Student: A tryptophan sits among the strands of this site, with proline-rich loops nearby. The target is a VOC domain-containing protein: MARRKSVRKPARKAAKKGTKKAAKKTAKKAVKKRSARRPPARAKAASRKPAPPKVRPGLITHTELASSDPPATRNWCERVLGWKFGEPMPTPGGPYHMWRFDNATGGGIRANNPPEAPGSVPYCEVTDIQATFSRALQAGAAEMMRPEPLPGGMGWIAIVAAPGGVTIGFWAPR

The starting design is a 77-residue minibinder: MFEEFADMMLELQKELKKTDDPEKVFDKFIKEMDEEYEKQMKKIKKNGLDDDDEFEFKQIFLSIFIAVKRYRSLLKQ

In silico complex, binder last:
């Protein structure tokens, strides 16, 4: 439970020019999610109906950073890489600090869970989760988590330990 | 949307502390996430959903689901 809310409360832009959402109220101190994005208005792009999740095969689009000190890791990534973090999600394993880029990639920083050592877990997009998972095992990976659906139809995930003890995750729309 | 899911995660933590059947609590939580997503999607469809909003949902759900699954696995050890 983080009693001290020290987000960036730091600085920043957006989106559109004159959109009407008159409710910038929660941004009381010098502006919150700024500089990150909305600041100014975001023109509503030629709006499309929500599409099914798209796949970029082979691309790592989410990375977990398992850290022995997540706030220190987050602050370092902010200072050195310029990463921007939203408010952390409270989870039973502690706050989860998420970052995101405009190319639909990102990740989260969480505490490592001993015996898990600090490290990273990349999640690669694949076209077919079952086929990929089966191929991974046939090629010598060990199962860590069988394919599981995400809520809301947001796809499927699986996790293996690749040869050499490297944890690799997969995400697929089906 | 973030606030609703964050509140659900806080409630999950409270329920896990007082239960003697954590698997039942996790199963209920996952069902509640599906329901809340559908509610949020109905609100968003009324205003239009763009690709950035869709990725934000994907990221939120992936991050929460992975964290919950890893924690759930630790409780079984």
């Amino acid at each position: 439970m983080a009693r001290r809310k020290s987000v960036r409360k730091p600085a920043r832009k957006a989106a559109k020019k004159g959109t009407k959402k008159a409710a910038k109220k929660t941004a009381k101190k010098a502006v919150k999610k700024r500089s990150a994005r909305r600041p100014p208005a975001r023109a509503k792009a030629a709006s499309r109906k929500p599409a099914p999740p798209k796949v970029r095969p082979g691309l790592i689009t989410h990375t977990e950073l398992a850290s022995s000190d997540p706030p220190a890791t987050r602050n370092w990534c902010e200072r050195v890489l310029g990463w921007k973090f939203g408010e952390p999600m409270p989870t039973p394993g502690g706050p989860y600090h998420m970052w995101r880029f405009d190319n639909a990639t990102g990740g989260g920083i969480r505490a490592n869970n001993p015996p898990e050592a600090p490290g990273s877990v990349p999640y690669c997009e694949v076209t077919d989760i079952q086929a990929t998972f089966s191929r991974a095992l046939q090629a010598g990976a060990a199962e860590m988590m069988r394919p599981e659906p995400l809520p809301g139809g947001m796809g499927w995930i699986a996790i293996v330990a690749a040869p050499g003890g490297v944890t690799i995750g997969f995400w697929a729309p089906r | 949307m973030f606030e609703e899911f964050a509140d659900m995660m806080l409630e999950l933590q409270k329920e896990l502390k007082k239960t003697d059947d954590p698997e039942k609590v996790f199963d209920k939580f996952i069902k509640e996430m599906d329901e809340e997503y559908e509610k949020q999607m109905k609100k968003i469809k009324k205003n239009g959903l763009d690709d950035d909003d869709e990725f934000e949902f994907k990221q939120i759900f992936l991050s929460i689901f992975i964290a919950v699954k890893r924690y759930r696995s630790l409780l079984k050890q």

How does it sit?

Tutor: Its third helix lies across the target's strands, reaching that tryptophan, W171. Helix 1 follows the target loop around P92, and helix 2 meets the loop at target P151. All structures and binding outcomes here are computed, not measured.

Student: The first step changes the binder's helix 3 with Q59H, I64M and F65K. What happens?

Tutor: It is predicted to bind far worse. F65 lies against target E148, L150 and I157, and lysine keeps only L150 of these while adding P151. A charge may suit this greasy patch poorly, though H59 also loses target M98. M64 still meets target M89.

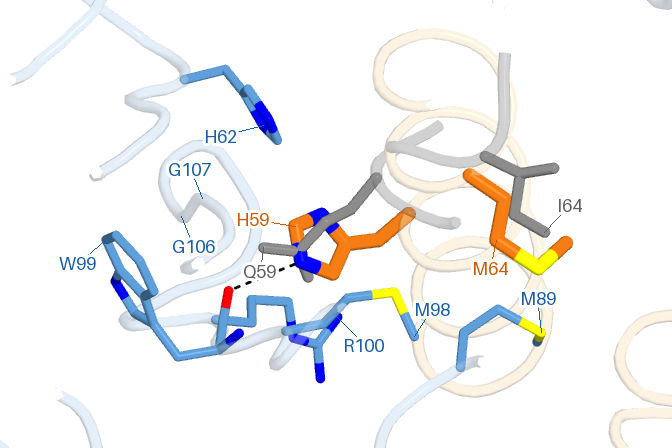
Q59H and I64M near target M89, M98 and R100, with old side chains gray, new ones orange and target residues blue. In every panel, a dashed line is a polar contact in that particular model; the text goes by what most predictions agree on, which may be fewer bonds.

Student: What about E54W and L62N?

Tutor: Binding is less likely, by the model. L62 rests on target H62, L150 and I157, whereas polar asparagine only grazes the surface, probably giving up hydrophobic packing. Position 54 hardly touches the target either way.

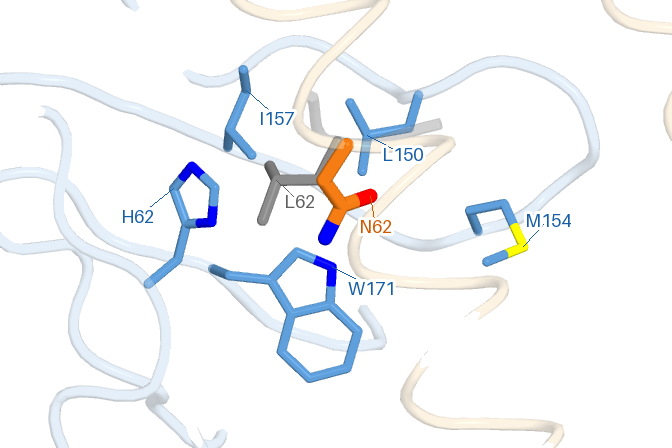
L62N beside target H62, L150 and I157.

Student: And E38D, A67Y and L74R?

Tutor: These are predicted to improve binding, and all three enter the working design. A67 touches only target T91; tyrosine hydrogen-bonds to it and extends its ring to target Y96 and R110. R74 adds a salt bridge with target E116, while position 38 stays off the interface. Either gain could contribute.

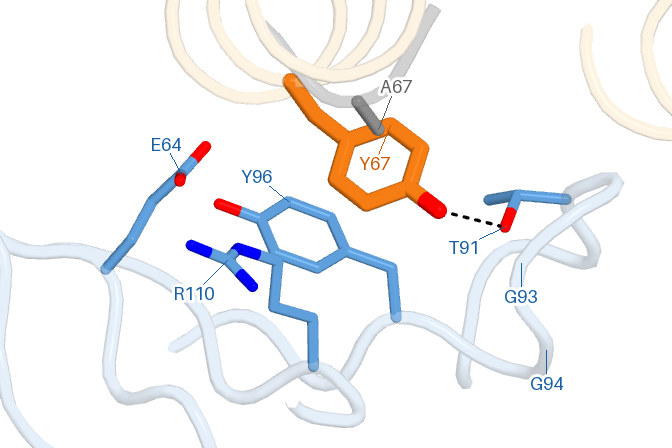
A67Y among target T91, Y96 and R110.

Student: From there, Q59E, I66S and K69R?

Tutor: The design is far less likely to bind, by the model. Serine hydrogen-bonds to target E64 but abandons I66's packing against target H62, Y123, L150 and I157. R69 loses the salt bridge to target E148, and E59 moves from target R100 toward H62. The new polar contacts apparently cannot repay those losses.

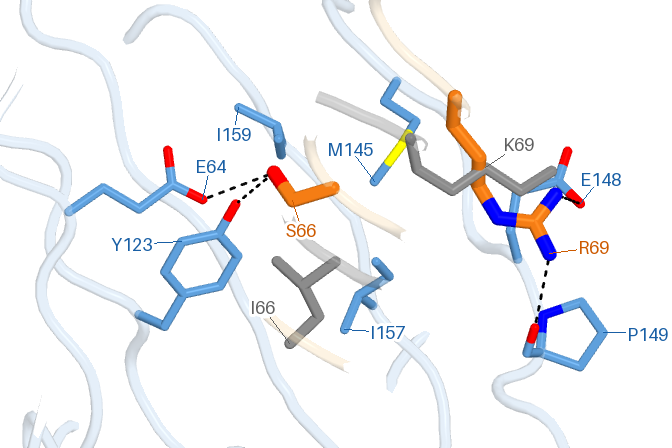
K69R and I66S near target E64, Y123 and E148.

Student: How do L12A, I60S and Y67F fare?

Tutor: They are predicted to impair binding severely. Phenylalanine keeps the ring contacts but lacks the hydroxyl that bonds to target T91, and A12 no longer reaches target P92. Both losses are plausible causes; position 60 is peripheral before and after.

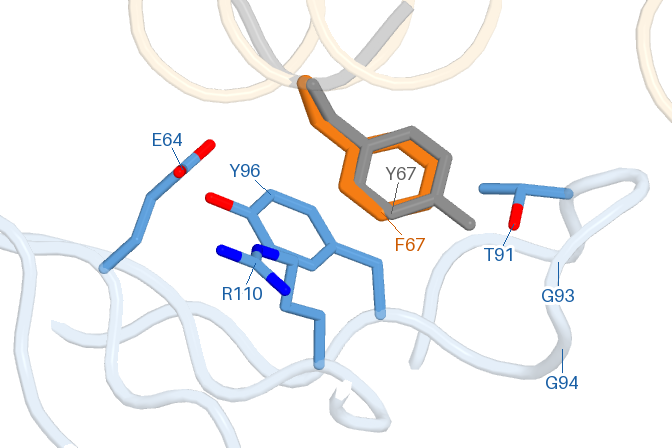
Y67F beside target T91, Y96 and R110.

Student: Next come I66M and S73W.

Tutor: The pair is predicted to bind better and joins the working design. Flexible methionine keeps isoleucine's four partners. S73 touches only target M145, while tryptophan also covers target M144 and hydrogen-bonds to its backbone. That broader cover may help, though the pose shifts too.

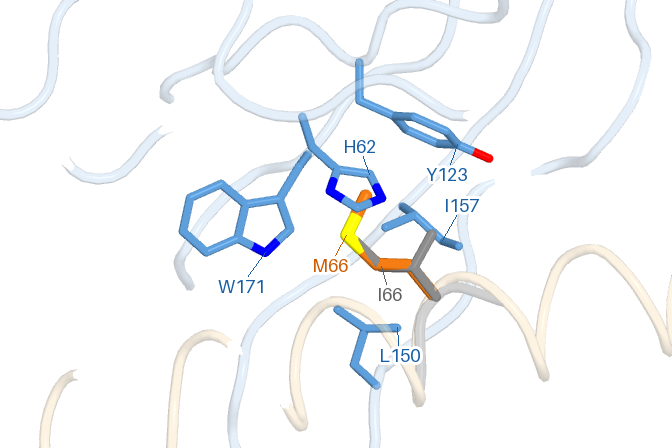
I66M among target H62, Y123, L150 and I157, with the old binder laid onto the new pose.

Student: What do E3K, K69Q and R74A do?

Tutor: Predicted binding is about the same, so they are not kept. Q69 loses the salt bridge to target E148 but still bonds to the backbone of target P149. A74 largely lets go of target N113, and position 3 makes no steady contact. Neither lost interaction seems essential.

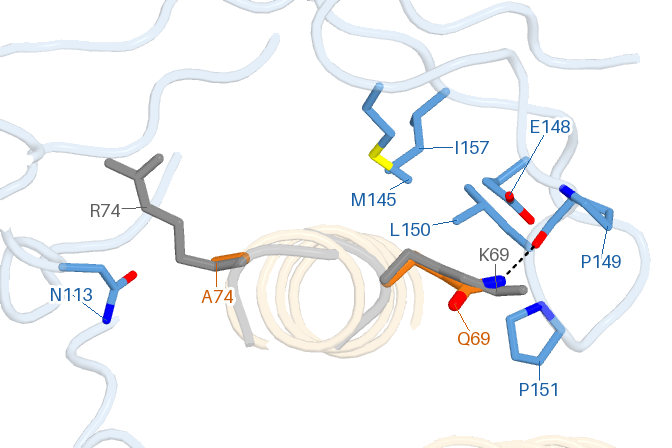
K69Q and R74A near target N113, E148 and P149.

Student: And L10A, L16V and R74L?

Tutor: The model makes binding much less likely. The shorter side chains at 10 and 16 lose target P90 and P92, respectively. L74 still touches target N113, although binder R70 loses its bond there. Since the previous step tolerates removing R74, I suspect the lost proline packing.

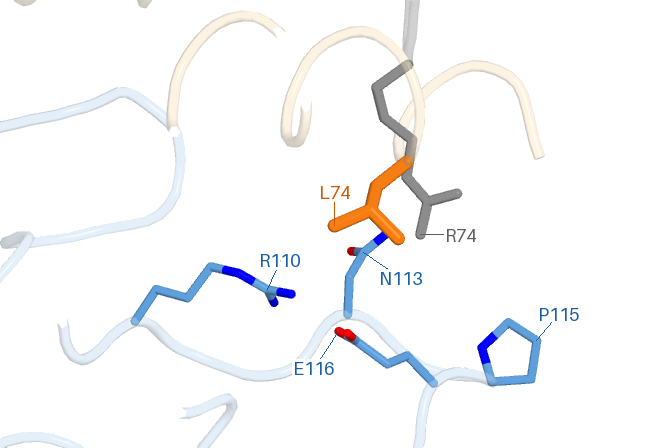
R74L near target N113 and E116.

Student: What follows from D52L and S63Q?

Tutor: No real change in predicted binding. Glutamine trades serine's hydrogen bond with target Y96 for bonds to target R100 and the backbones of W99 and G107. L52 loses touch with target K49. More hydrogen bonds need not help, since polar groups must shed water to form them.

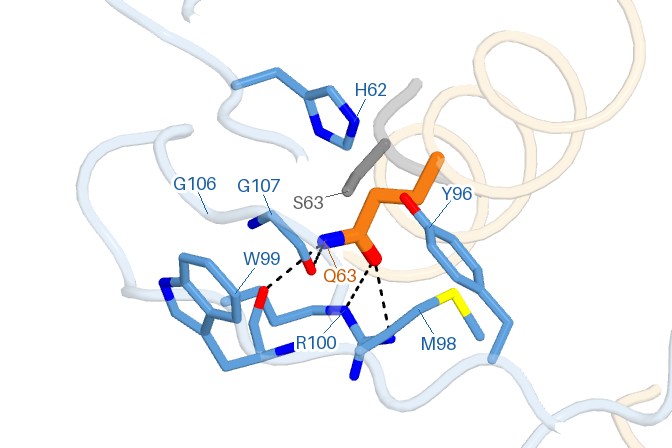
S63Q near target Y96, W99, R100 and G107.

Student: How about I44M, S63A and Y67N?

Tutor: This version is predicted to bind much worse. N67 loses both the hydrogen bond to target T91 and the contact with target R110, suggesting it is too short. A63 gives up its bond to target Y96 but keeps touching it. Position 44 is off the interface.

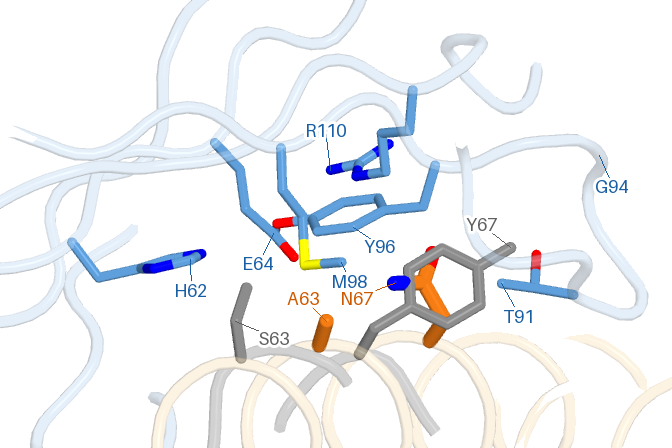
Y67N and S63A near target T91, Y96 and R110.

Student: Then D7N, I60N and F65M?

Tutor: Binding becomes more likely, by the model, and the working design takes all three. N60 replaces packing on target M98 with a hydrogen bond to target R100. M65 keeps target P151 but loses M154, staying nonpolar where the earlier lysine does not. Position 7 makes no steady contact. With the pose shifting, no single change earns the credit.

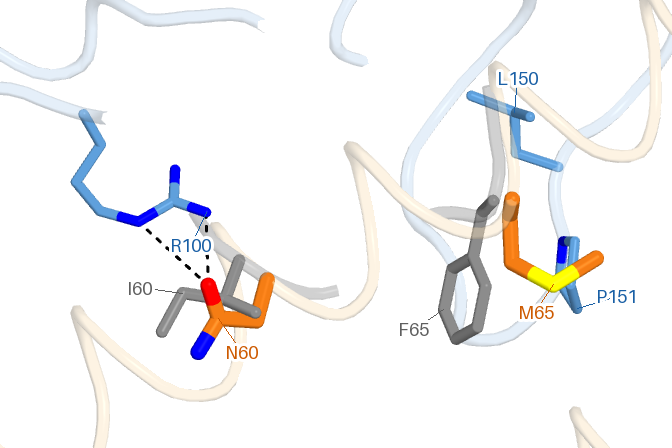
F65M and I60N near target R100 and P151, with the old binder laid onto the new pose.

Student: What about K58E and Y71N?

Tutor: They are predicted to impair binding greatly. Y71 lies against target P92 and G93, which asparagine fails to hold, and binder Y67 loses its bond to that glycine's backbone. Aromatic rings pack well on proline, so this loss may matter. Position 58 only brushes the target, though its charge reverses.

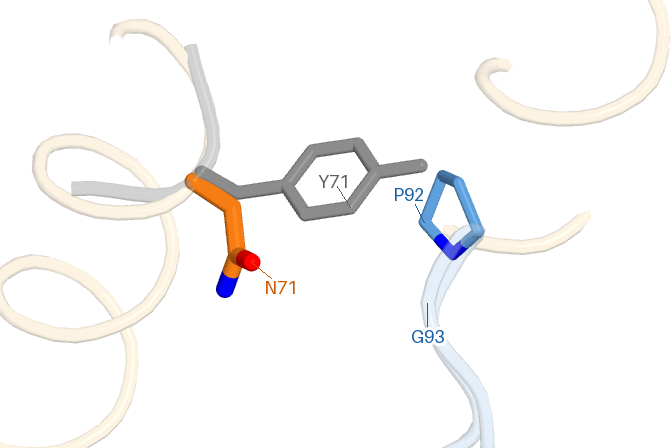
Y71N beside target P92 and G93.

Student: And M1G, Q13K and E15K?

Tutor: The design is about as likely to bind as before, by the model. Lysine at 13 rests on target P92 as glutamine does, presumably through its carbon chain. Positions 1 and 15 have no steady partners.

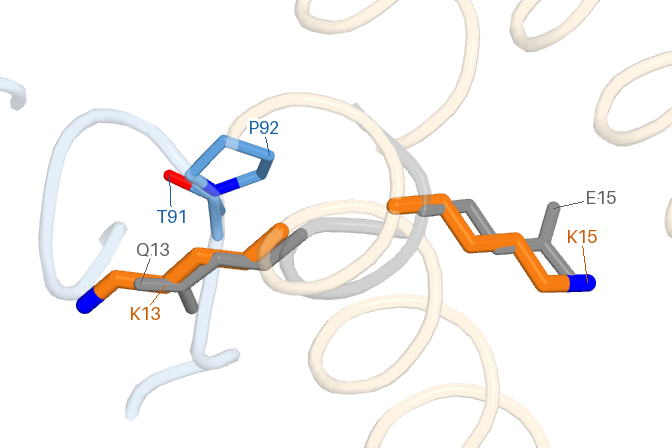
Q13K and E15K near target T91 and P92.

Student: What happens with L49A, S63A and I64L?

Tutor: Predicted binding holds level. A63 keeps target M98, L64 retains target M89 while losing M98, and position 49 is away from the interface. Tolerating alanine here points toward Y67N as the trouble in the earlier step with S63A.

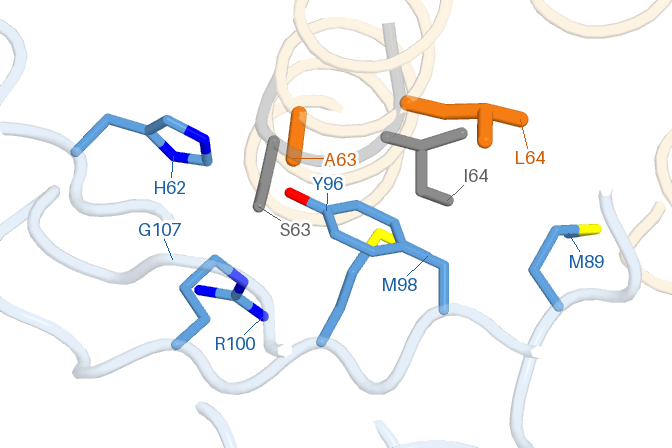
S63A and I64L near target M89 and M98.

Student: And with F2M, A6N and Q13K?

Tutor: The prediction barely moves. F2 covers target E87, P88 and M89, where methionine makes only glancing contact, while N6 and K13 keep target P90 and P92. The tip of helix 1 seems forgiving.

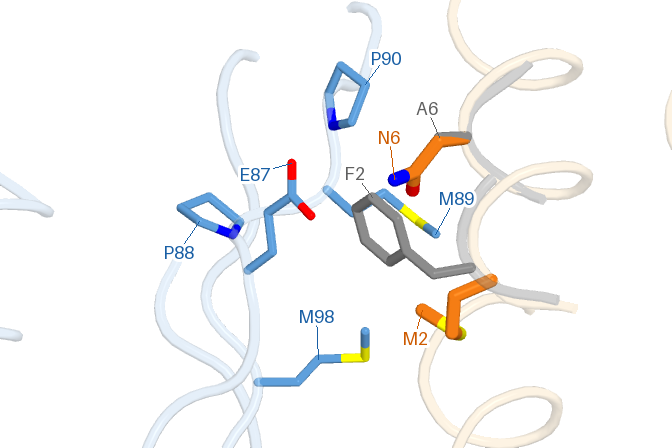
F2M and A6N along target E87 to P90.

Student: How do E15K, Y37F and S63A compare?

Tutor: They are predicted to bind about equally well. F37 keeps tyrosine's contacts with target G152 and M154, so this hydroxyl appears dispensable. A63 again touches target M98, and position 15 remains free.

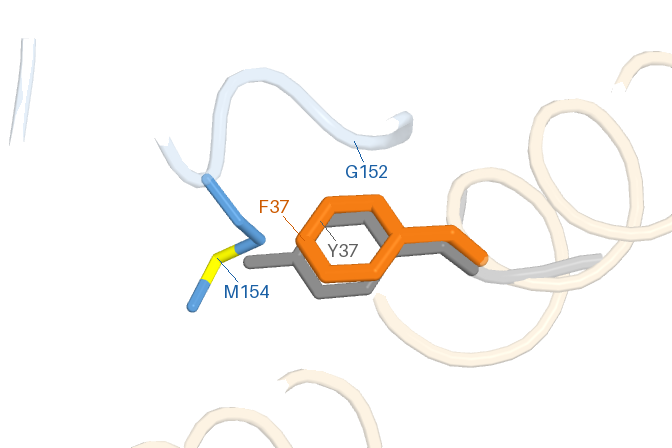
Y37F against target G152 and M154.

Student: What of L10I, F55L and Q59N?

Tutor: Predicted binding is essentially unchanged. I10 still reaches target P90, unlike the earlier alanine. L55 moves from target D102 and A104 to N103, and N59 keeps target R100 but loses A104. Binder N60's bond to that arginine disappears, so it is probably not essential.

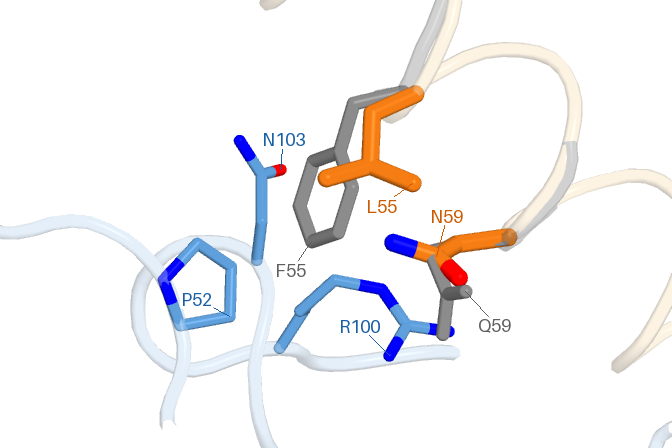
F55L and Q59N near target R100 and N103, with the old binder laid onto the new pose.

Student: And D34N, F61Y and Y67H?

Tutor: They are predicted to bind worse. H67 keeps the hydrogen bond to target T91 but loses the one to the backbone of target G93. N34 loses its bond to the backbone of target G152, and Y61 slips off target P151. Both loops are held less closely, so histidine cannot take the blame alone.

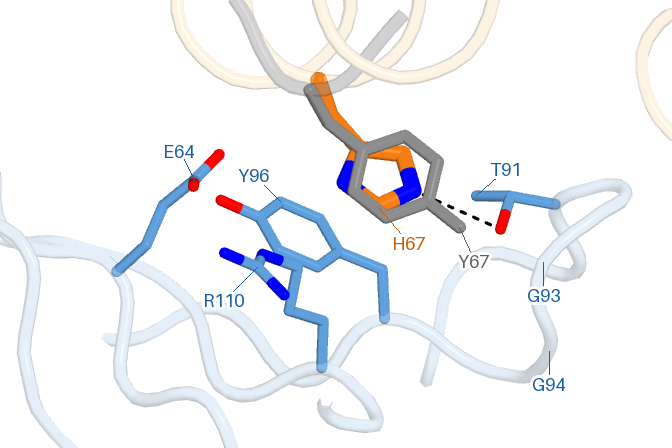
Y67H near target T91, G93 and Y96.

Student: Which design comes out best overall?

Tutor: The one carrying D7N, E38D, I60N, F65M, I66M, A67Y, S73W and L74R. It is predicted to bind far better than the start, with a confidently modelled interface: MFEEFANMMLELQKELKKTDDPEKVFDKFIKEMDEEYDKQMKKIKKNGLDDDDEFEFKQNFLSIMMYVKRYRWRLKQ

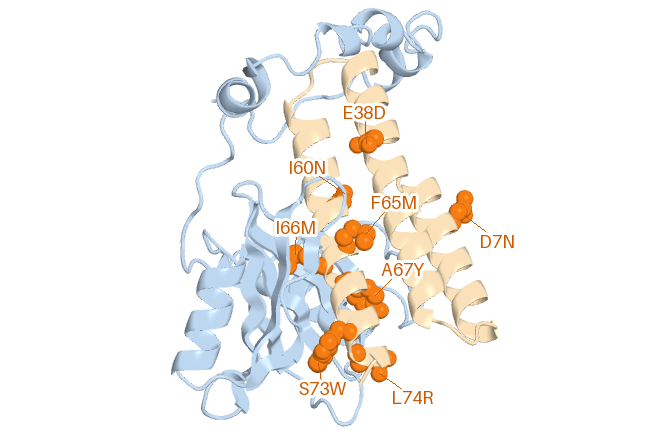
The final complex, with the target pale blue, the binder pale orange and side chains that differ from the start as orange spheres.

Student: So what does this target want from a binder?

Tutor: The predictions favor a hydrophobic face on helix 3, bordered by aromatics, though grouped changes make each assignment an inference. That means leucine at 62 near target W171, methionine at 65 against target P151, and methionine at 66 among target H62, Y123, L150 and I157. Tyrosine at 67 supplies both a ring and hydrogen bonds, while tryptophan at 73 covers target M144 and M145.

They also favor enclosing target P90 and P92 with leucine-sized side chains at binder positions 10, 12 and 16 and tyrosine at 71. Positions 2, 13, 55 and 63 allow some variety, and salt bridges from 69 and 74 look optional. Avoid shortening the side chains around those prolines, replacing Y67, or putting polar or charged groups at 62, 65 and 66.